The target is a Rap1a/Tai family immunity protein from Pluralibacter gergoviae.

Target sequence: MKLLPATLFAAATMTLSASAIAVDEGSNLLRDPNSLSRNDIQISGEKFLHAWLSKDDGQERLKANMYLMGVMDATEGREWCSYRRAKPGSLREAVYAFFEQLPQQRWAEPAAALIKEALMQELPCTK

Starting minibinder: MSEEDIKELREIIKEFKERFFDFLRENNISDDDDAIALFGSFYRQFYAYLYEKFGPEVLQYLASS

Backbone model:
């Protein structure tokens, strides 16, 4: 869905209602940032892994994989380096191995931070 | 998925990342761990949009890539 800024010159165009739904509703990016909950953003490593390994709910498994891809995209080239050296499938396997070895006392840590740590460990940026 | 679909998917993801970085900047969200988790959460919520636009094939492509 593409929303063109130039249509705003029509002034009274509140065309929002019908056609803006898919992109803006799915992203929630236009919401007041004070309405964002840490439960909407931060999930624990345990909750992430449970969803990622779900055998009974393929949609939860795919949502967890999308979360992982988002974290990889956000950290690539800065925290770890890089898609030029490894395909996402290899990185997912490295993240899985990291979680497999994770001590129980760390299970409550944020999943995004744990995924970042796993990627930094697997493919550190050189020098 | 077709080559055209893959190209369109990449453009959509790029546009969402650009909007997301603008959102972080405009709202002074500077905690790197919170910003990284927002990308994860954003992609997860984005799932329904991608499914609606490309059908179930997109999920197989993203999971395998």
């Amino acid at each position: 869905m593409k929303l063109l800024p130039a249509t705003l010159f029509a002034a009274a165009t509140m065309t929002l209602s019908a056609s803006a739904i898919a992109v803006d509703e799915g992203s929630n990016l236009l919401r007041d940032p004070n309405s964002l909950s840490r439960n909407d953003i931060q999930i624990s490593g345990e909750k992430f892994l449970h969803a990622w390994l779900s055998k009974d709910d393929g949609q939860e498994r795919l949502k967890a994989n999308m979360y992982l891809m988002g974290v990889m995209d956000a950290t690539e080239g800065r925290e770890w380096c890089s898609y030029r050296r490894a395909k996402p499938g290899s990185l997912r396997e490295a993240v899985y191995a990291f979680f497999e070895q994770l001590p129980q006392q760390r299970w409550a840590e944020p999943a995004a931070a744990l995924i970042k740590e796993a990627l930094m460990q697997e493919l550190p940026c050189t020098k | 998925m077709s080559e055209e679909d893959i190209k369109e998917l990449r453009e959509i993801i790029k546009e969402f990342k650009e909007r997301f970085f603008d959102f972080l900047r405009e709202n002074n969200i500077s905690d790197d761990d919170d910003a990284i988790a927002l990308f994860g959460s954003f992609y997860r919520q984005f799932y329904a949009y991608l499914y609606e636009k490309f059908g179930p094939e997109v999920l197989q492509y993203l999971a395998s890539s």

Every structure and effect on binding here is a computational prediction, so treat each as an educated guess rather than a measurement.

The Y47W mutant is predicted to bind about as well as its parent, the starting design. Neither settles into a reliable position on the target, so there is no telling what the larger ring on binder helix 2 touches. Tyr47 stays.

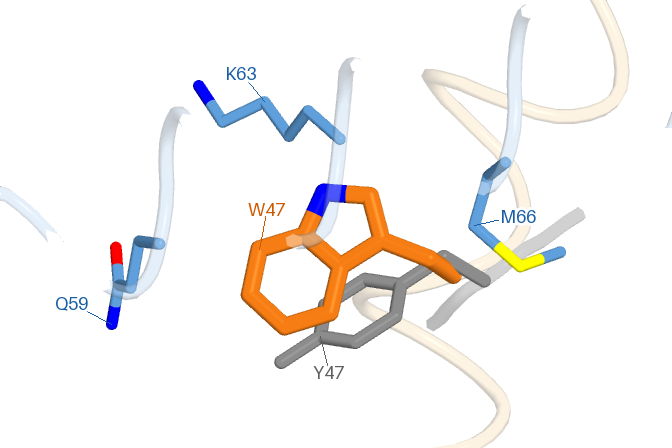
Y47W near target Gln59, Lys63 and Met66, with the old side chain gray, the new one orange and target residues blue. Dashes in these pictures mark polar contacts in a single prediction; the text counts only contacts that most of the models share.

S64Q, in helix 3, leaves predicted binding on par with the parent. The longer polar side chain finds no consistent partner on the target, and Ser64 is kept.

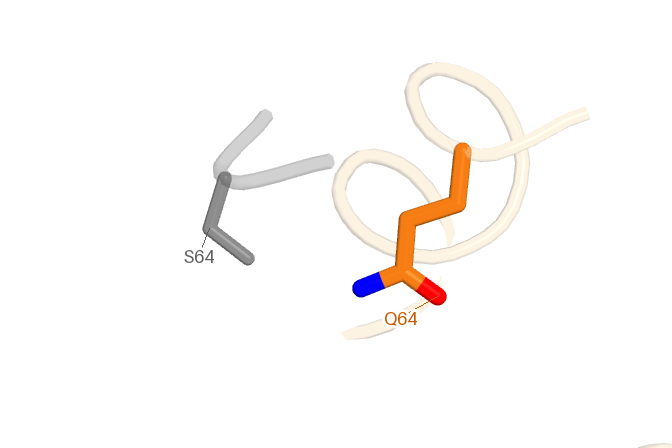
S64Q, with the parent overlaid on the mutant's pose and no target residue close enough to draw.

With F16M and K17E in helix 1 and L38D in helix 2, computed affinity comes out behind the parent's. Neither design docks convincingly, so contacts cannot explain the drop. All three are discarded.

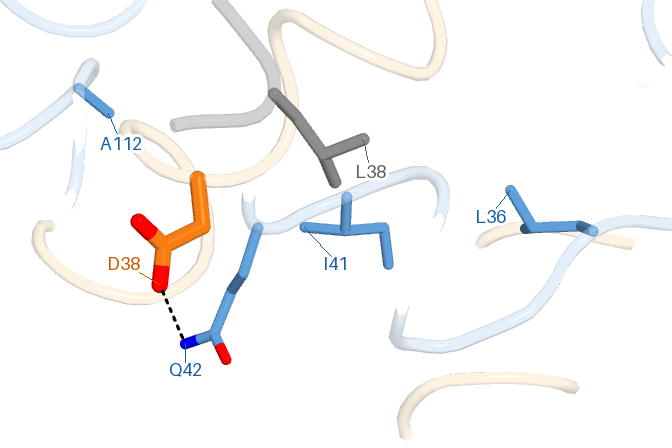
L38D with target Leu36, Ile41, Gln42 and Ala112.

Combining D33P, A37E and Y47N in helix 2 is a step backward in modelled binding. Placement remains uncertain, leaving both the cause and the responsible substitution unknown. The starting design remains the parent.

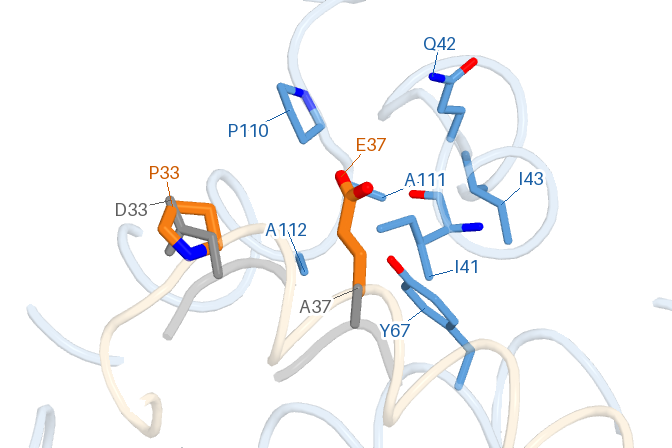
A37E and D33P with target Ile41, Tyr67, Pro110 and Ala112.

The D34E/R44M mutant, also in helix 2, is expected to bind more tightly than the parent. It docks in a defined way, with binder Glu34 forming a salt bridge to target Arg38 and binder Met44 resting against target Lys63 and Tyr67. Methionine plausibly suits that spot because it can cover the ring and the lysine's hydrocarbon stem without bringing a second positive charge. The two effects cannot be separated, and both substitutions carry forward.

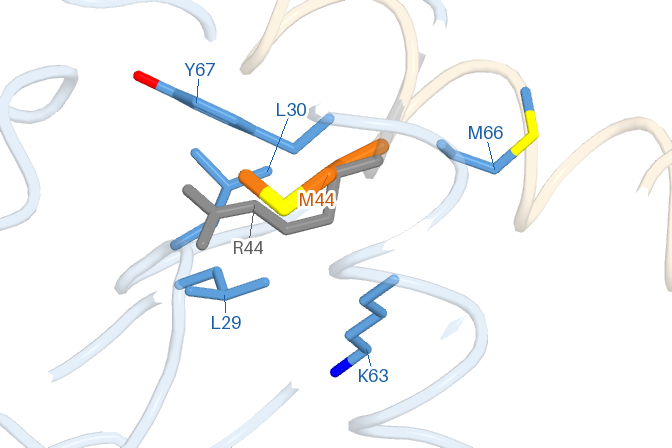
R44M near target Lys63, Met66 and Tyr67, with the parent overlaid on the mutant's pose.

The I29D/A37V/E52R mutant is predicted to bind less tightly than this new parent. Beforehand, Ile29 in the binder's loop leans on target Arg38, while in helix 2 Ala37 meets target Ile41 and Glu52 grazes target Ser17. Afterward there is no dependable pose. Losing the loop's hydrophobic contact could contribute, as could either other change. None is kept.

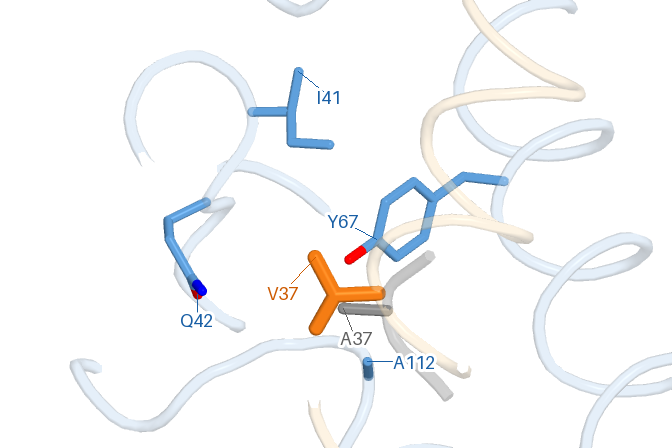
A37V with target Ile41, Gln42, Tyr67 and Ala112.

L38P, in helix 2, makes the binder superior to the parent in predicted binding. Proline contacts target Ile41 just as leucine does, but the binder shifts. Its Phe23 now reaches Ile41 too, and its Arg19 hydrogen-bonds to the backbone of target Asn34. In exchange, binder Asp33 and Glu34 lose salt bridges to target Lys116 and Arg38, respectively, and Asp33 approaches the like-charged target Glu79. Proline usually strains a helix, but here it may allow a better overall fit. Pro38 joins the parent.

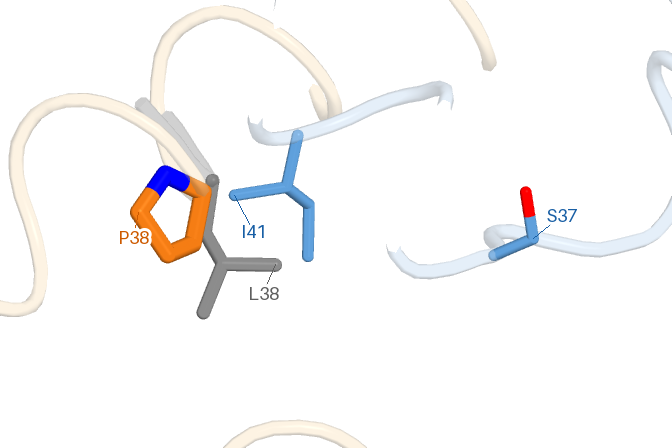
L38P with target Ser37 and Ile41.

The computed affinity of F23I/D33L/Q45M comes out far behind the parent's. In helix 1, Phe23 covers target Leu36 and Ile41, whereas Ile23 holds no lasting contact. In helix 2, Leu33 trades a salt bridge with target Arg78 for packing around target Ala112. Binder Met45 still touches target Leu30 and Leu36 but lacks glutamine's hydrogen bond to the target Pro33 backbone. The binder also moves, so the blame is hard to divide, and the set is dropped.

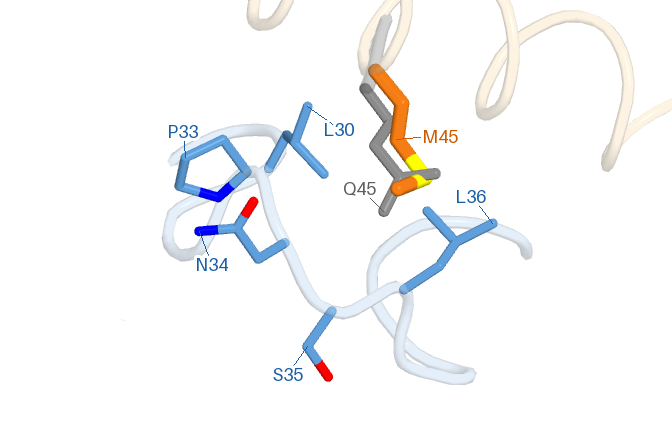
Q45M with target Leu30, Pro33 and Leu36.

Y43K, in helix 2, is a large step backward in predicted binding. Tyr43 lies across target Met66, Met69, Gly70 and Asp73, hydrogen-bonding to the last. In a shifted pose, lysine forms a salt bridge with Asp73 and still touches Gly70, but leaves both methionines. Apparently a charge pair cannot replace the ring's broad coverage of this target helix, so Tyr43 stays.

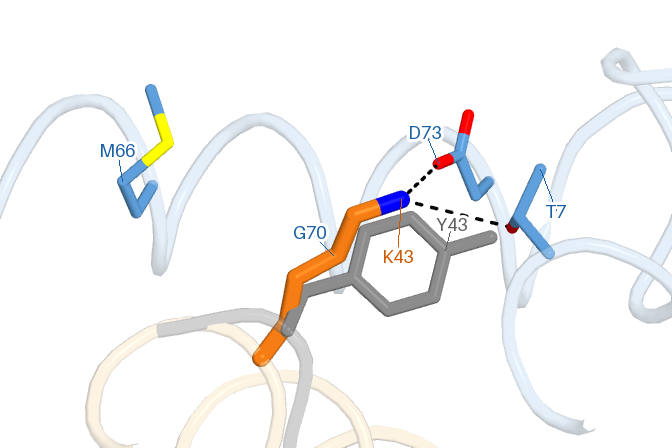
Y43K near target Met66, Gly70 and Asp73, with the parent overlaid on the mutant's pose.

Taken alone, A63R in helix 3 may well bind as tightly as the parent, going by the prediction. Alanine has no stable contact, and arginine only brushes target Met69. The pose moves and sheds some contacts, including binder Phe39 against target Gly70, with no evident net cost. Ala63 is retained.

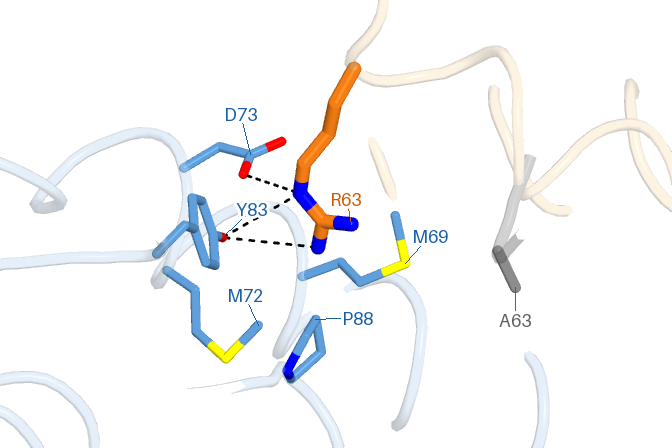
A63R near target Met69, Met72 and Asp73, with the parent overlaid on the mutant's pose.

The G40N mutant is expected to bind far less tightly than the parent. Gly40, in helix 2, just skims target Met66, Tyr67, Gly70 and Val71, and with asparagine the binder no longer docks reliably. The helices probably sit too close here for a polar side chain of that size. Light contact at a glycine need not mean much spare room. The parent is unchanged.

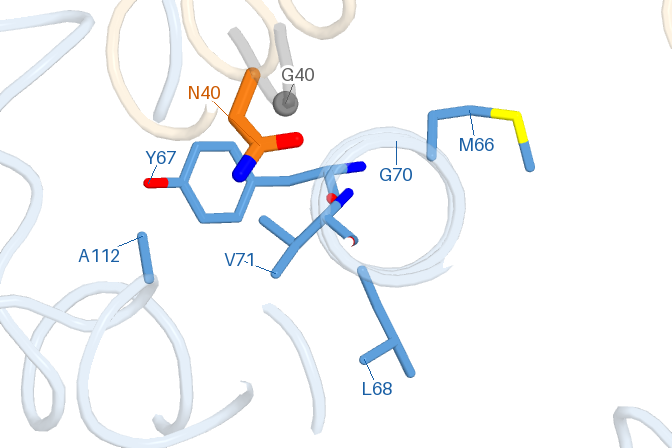
G40N overlaid on the parent's pose, with target Met66, Tyr67, Gly70 and Val71.

Together, D33E, F39D and M44E in helix 2 make the binder far inferior in modelled binding. In the parent, Asp33 pairs with target Arg78, Phe39 covers target Gly70, Asp73 and Ala74, and Met44 meets target Leu29, Leu30 and Lys63. The mutant has no settled placement and is discarded. Burying carboxylates in place of hydrophobic groups, one beside target Asp73, is a likely cause, though no substitution is isolated.

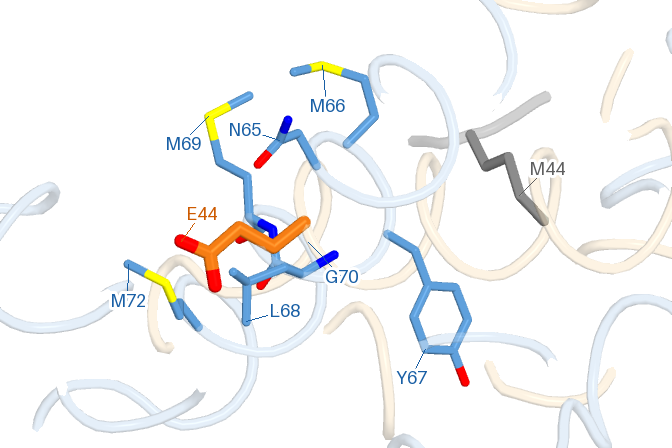
M44E overlaid on the parent's pose, with target Met66, Tyr67 and Gly70.

The predicted affinity of A37L/F39L/Y43K, all in helix 2, falls far behind the parent's. Binder Ala37, which lightly touches target Ile41, Tyr67 and Ala112, grows bulkier, while both rings lying over target Gly70 and Asp73 disappear. No trustworthy pose remains. Y43K is very damaging alone, so this says little about either leucine. Nothing carries forward.

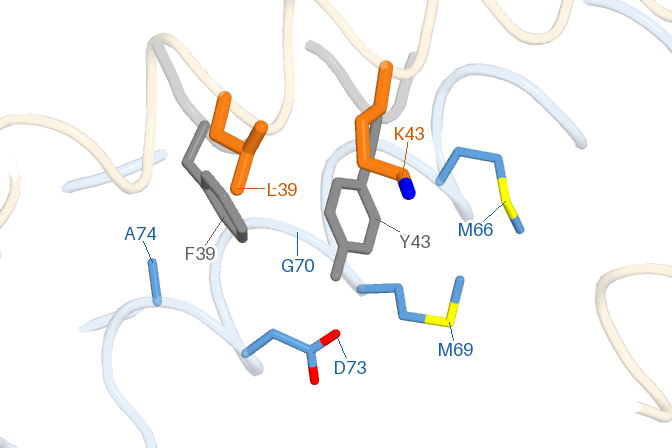
Y43K and F39L overlaid on the parent's pose, with target Met66, Gly70, Asp73 and Ala74.

D32R, at the start of helix 2, is an improvement over the parent in predicted binding. Aspartate hardly reaches target Arg78. Arginine lies against it, forms a salt bridge with target Glu79 and hydrogen-bonds to the backbone of target Ala74, while binder Phe23 picks up target Ser37. These gains seem to outweigh having two positive charges close together, and Arg32 is adopted.

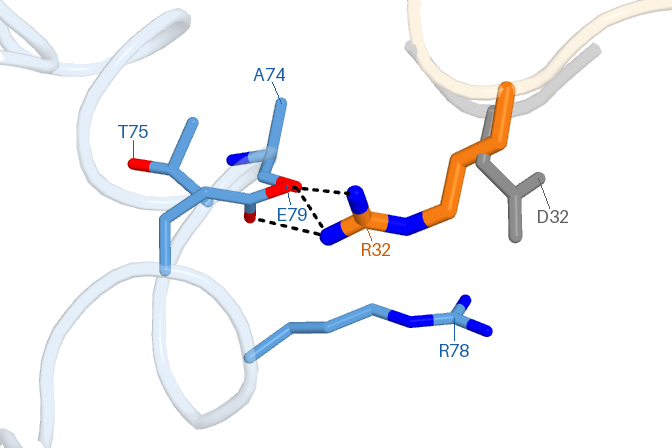
D32R with target Ala74, Thr75, Arg78 and Glu79.

The S41Y/A48V/E52N mutant, again in helix 2, is modelled as binding more tightly than the parent. Serine's hydrogen bond to the target Asp40 backbone gives way to a tyrosine that nestles among target Leu29, Arg31, Leu36, Ile41 and Ile43 and bonds to the backbone of the first two. At previously unengaged binder positions, Val48 meets target Leu62, Lys63 and Met66, and Asn52 hydrogen-bonds to target Gln59. The pose shifts, restoring binder Glu34's bridge to target Arg38. The broader interface probably explains the gain, and all three are kept as a group.

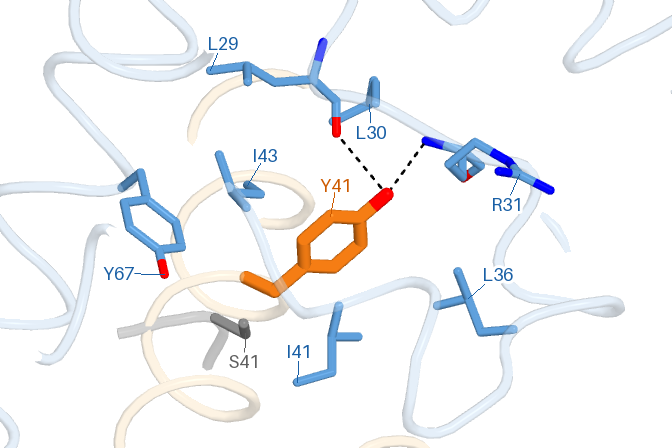
S41Y with target Leu29, Arg31, Leu36, Ile41 and Ile43.

The F39Y/G40A/Q45D mutant, in the same helix, is predicted to bind more tightly than that parent. Tyr39 keeps phenylalanine's contacts with target Gly70 and Ala74, reaches target Leu8 and hydrogen-bonds to target Asp73. Ala40 sits against target Tyr67, Gly70 and Val71, suggesting that a methyl fits where asparagine does not. Asp45 hydrogen-bonds to target Ser27, replacing glutamine's bond to the target Arg31 backbone. As the pose adjusts, binder Glu15 and Phe16 reach target Leu30, while binder Tyr41 loses its backbone bonds. All three carry forward, with their individual shares unknown.

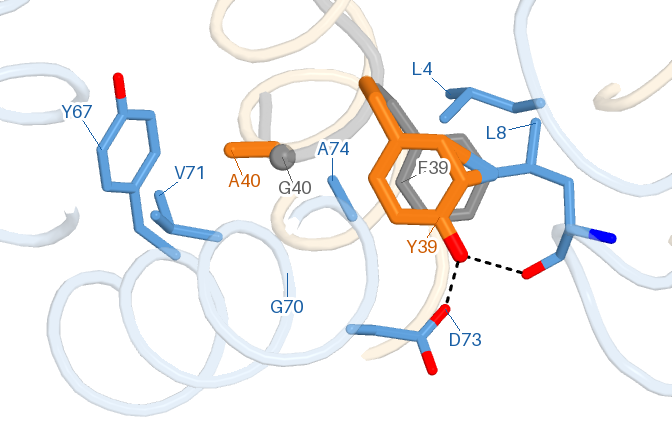
F39Y and G40A near target Leu8, Tyr67, Gly70 and Asp73, with the parent overlaid on the mutant's pose.

That mutant is the best design overall, with a confidently modelled interface and far better predicted binding than the start. It carries D32R, D34E, L38P, F39Y, G40A, S41Y, R44M, Q45D, A48V and E52N.

Final sequence: MSEEDIKELREIIKEFKERFFDFLRENNISDRDEAIAPYAYFYMDFYVYLYNKFGPEVLQYLASS

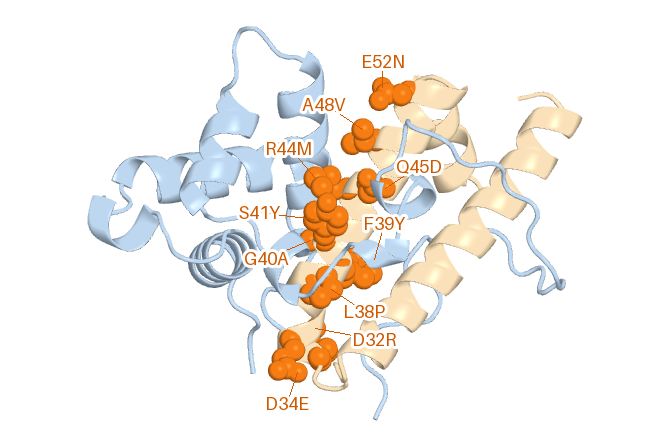
The whole final complex, with the target pale blue, the binder pale orange and side chains that differ from the start as orange spheres.

The predictions favor a binder that lays helix 2 along the target helix spanning Gln59 to Thr75. At the center, they prefer aromatics at binder positions 39 and 43 over target Gly70 and Asp73, a very small residue at 40, and hydrophobic side chains at 44 and 48 near target Lys63 and Met66. Alongside, binder Phe23, Pro38 and Tyr41 gather around target Ile41, and helix 1 covers target Leu29 and Leu30. Polar partners ring this core, with binder Arg32, Glu34, Asp45 and Asn52 meeting target Glu79, Arg38, Ser27 and Gln59, respectively.

Single substitutions give the clearest support to Arg32, Pro38, Tyr43 and keeping position 40 small, while the rest leans on grouped changes and modelled contacts. The predictions argue against crowding position 40, stripping the ring from Phe23, or replacing the central hydrophobic side chains with charges, even when a salt bridge is on offer.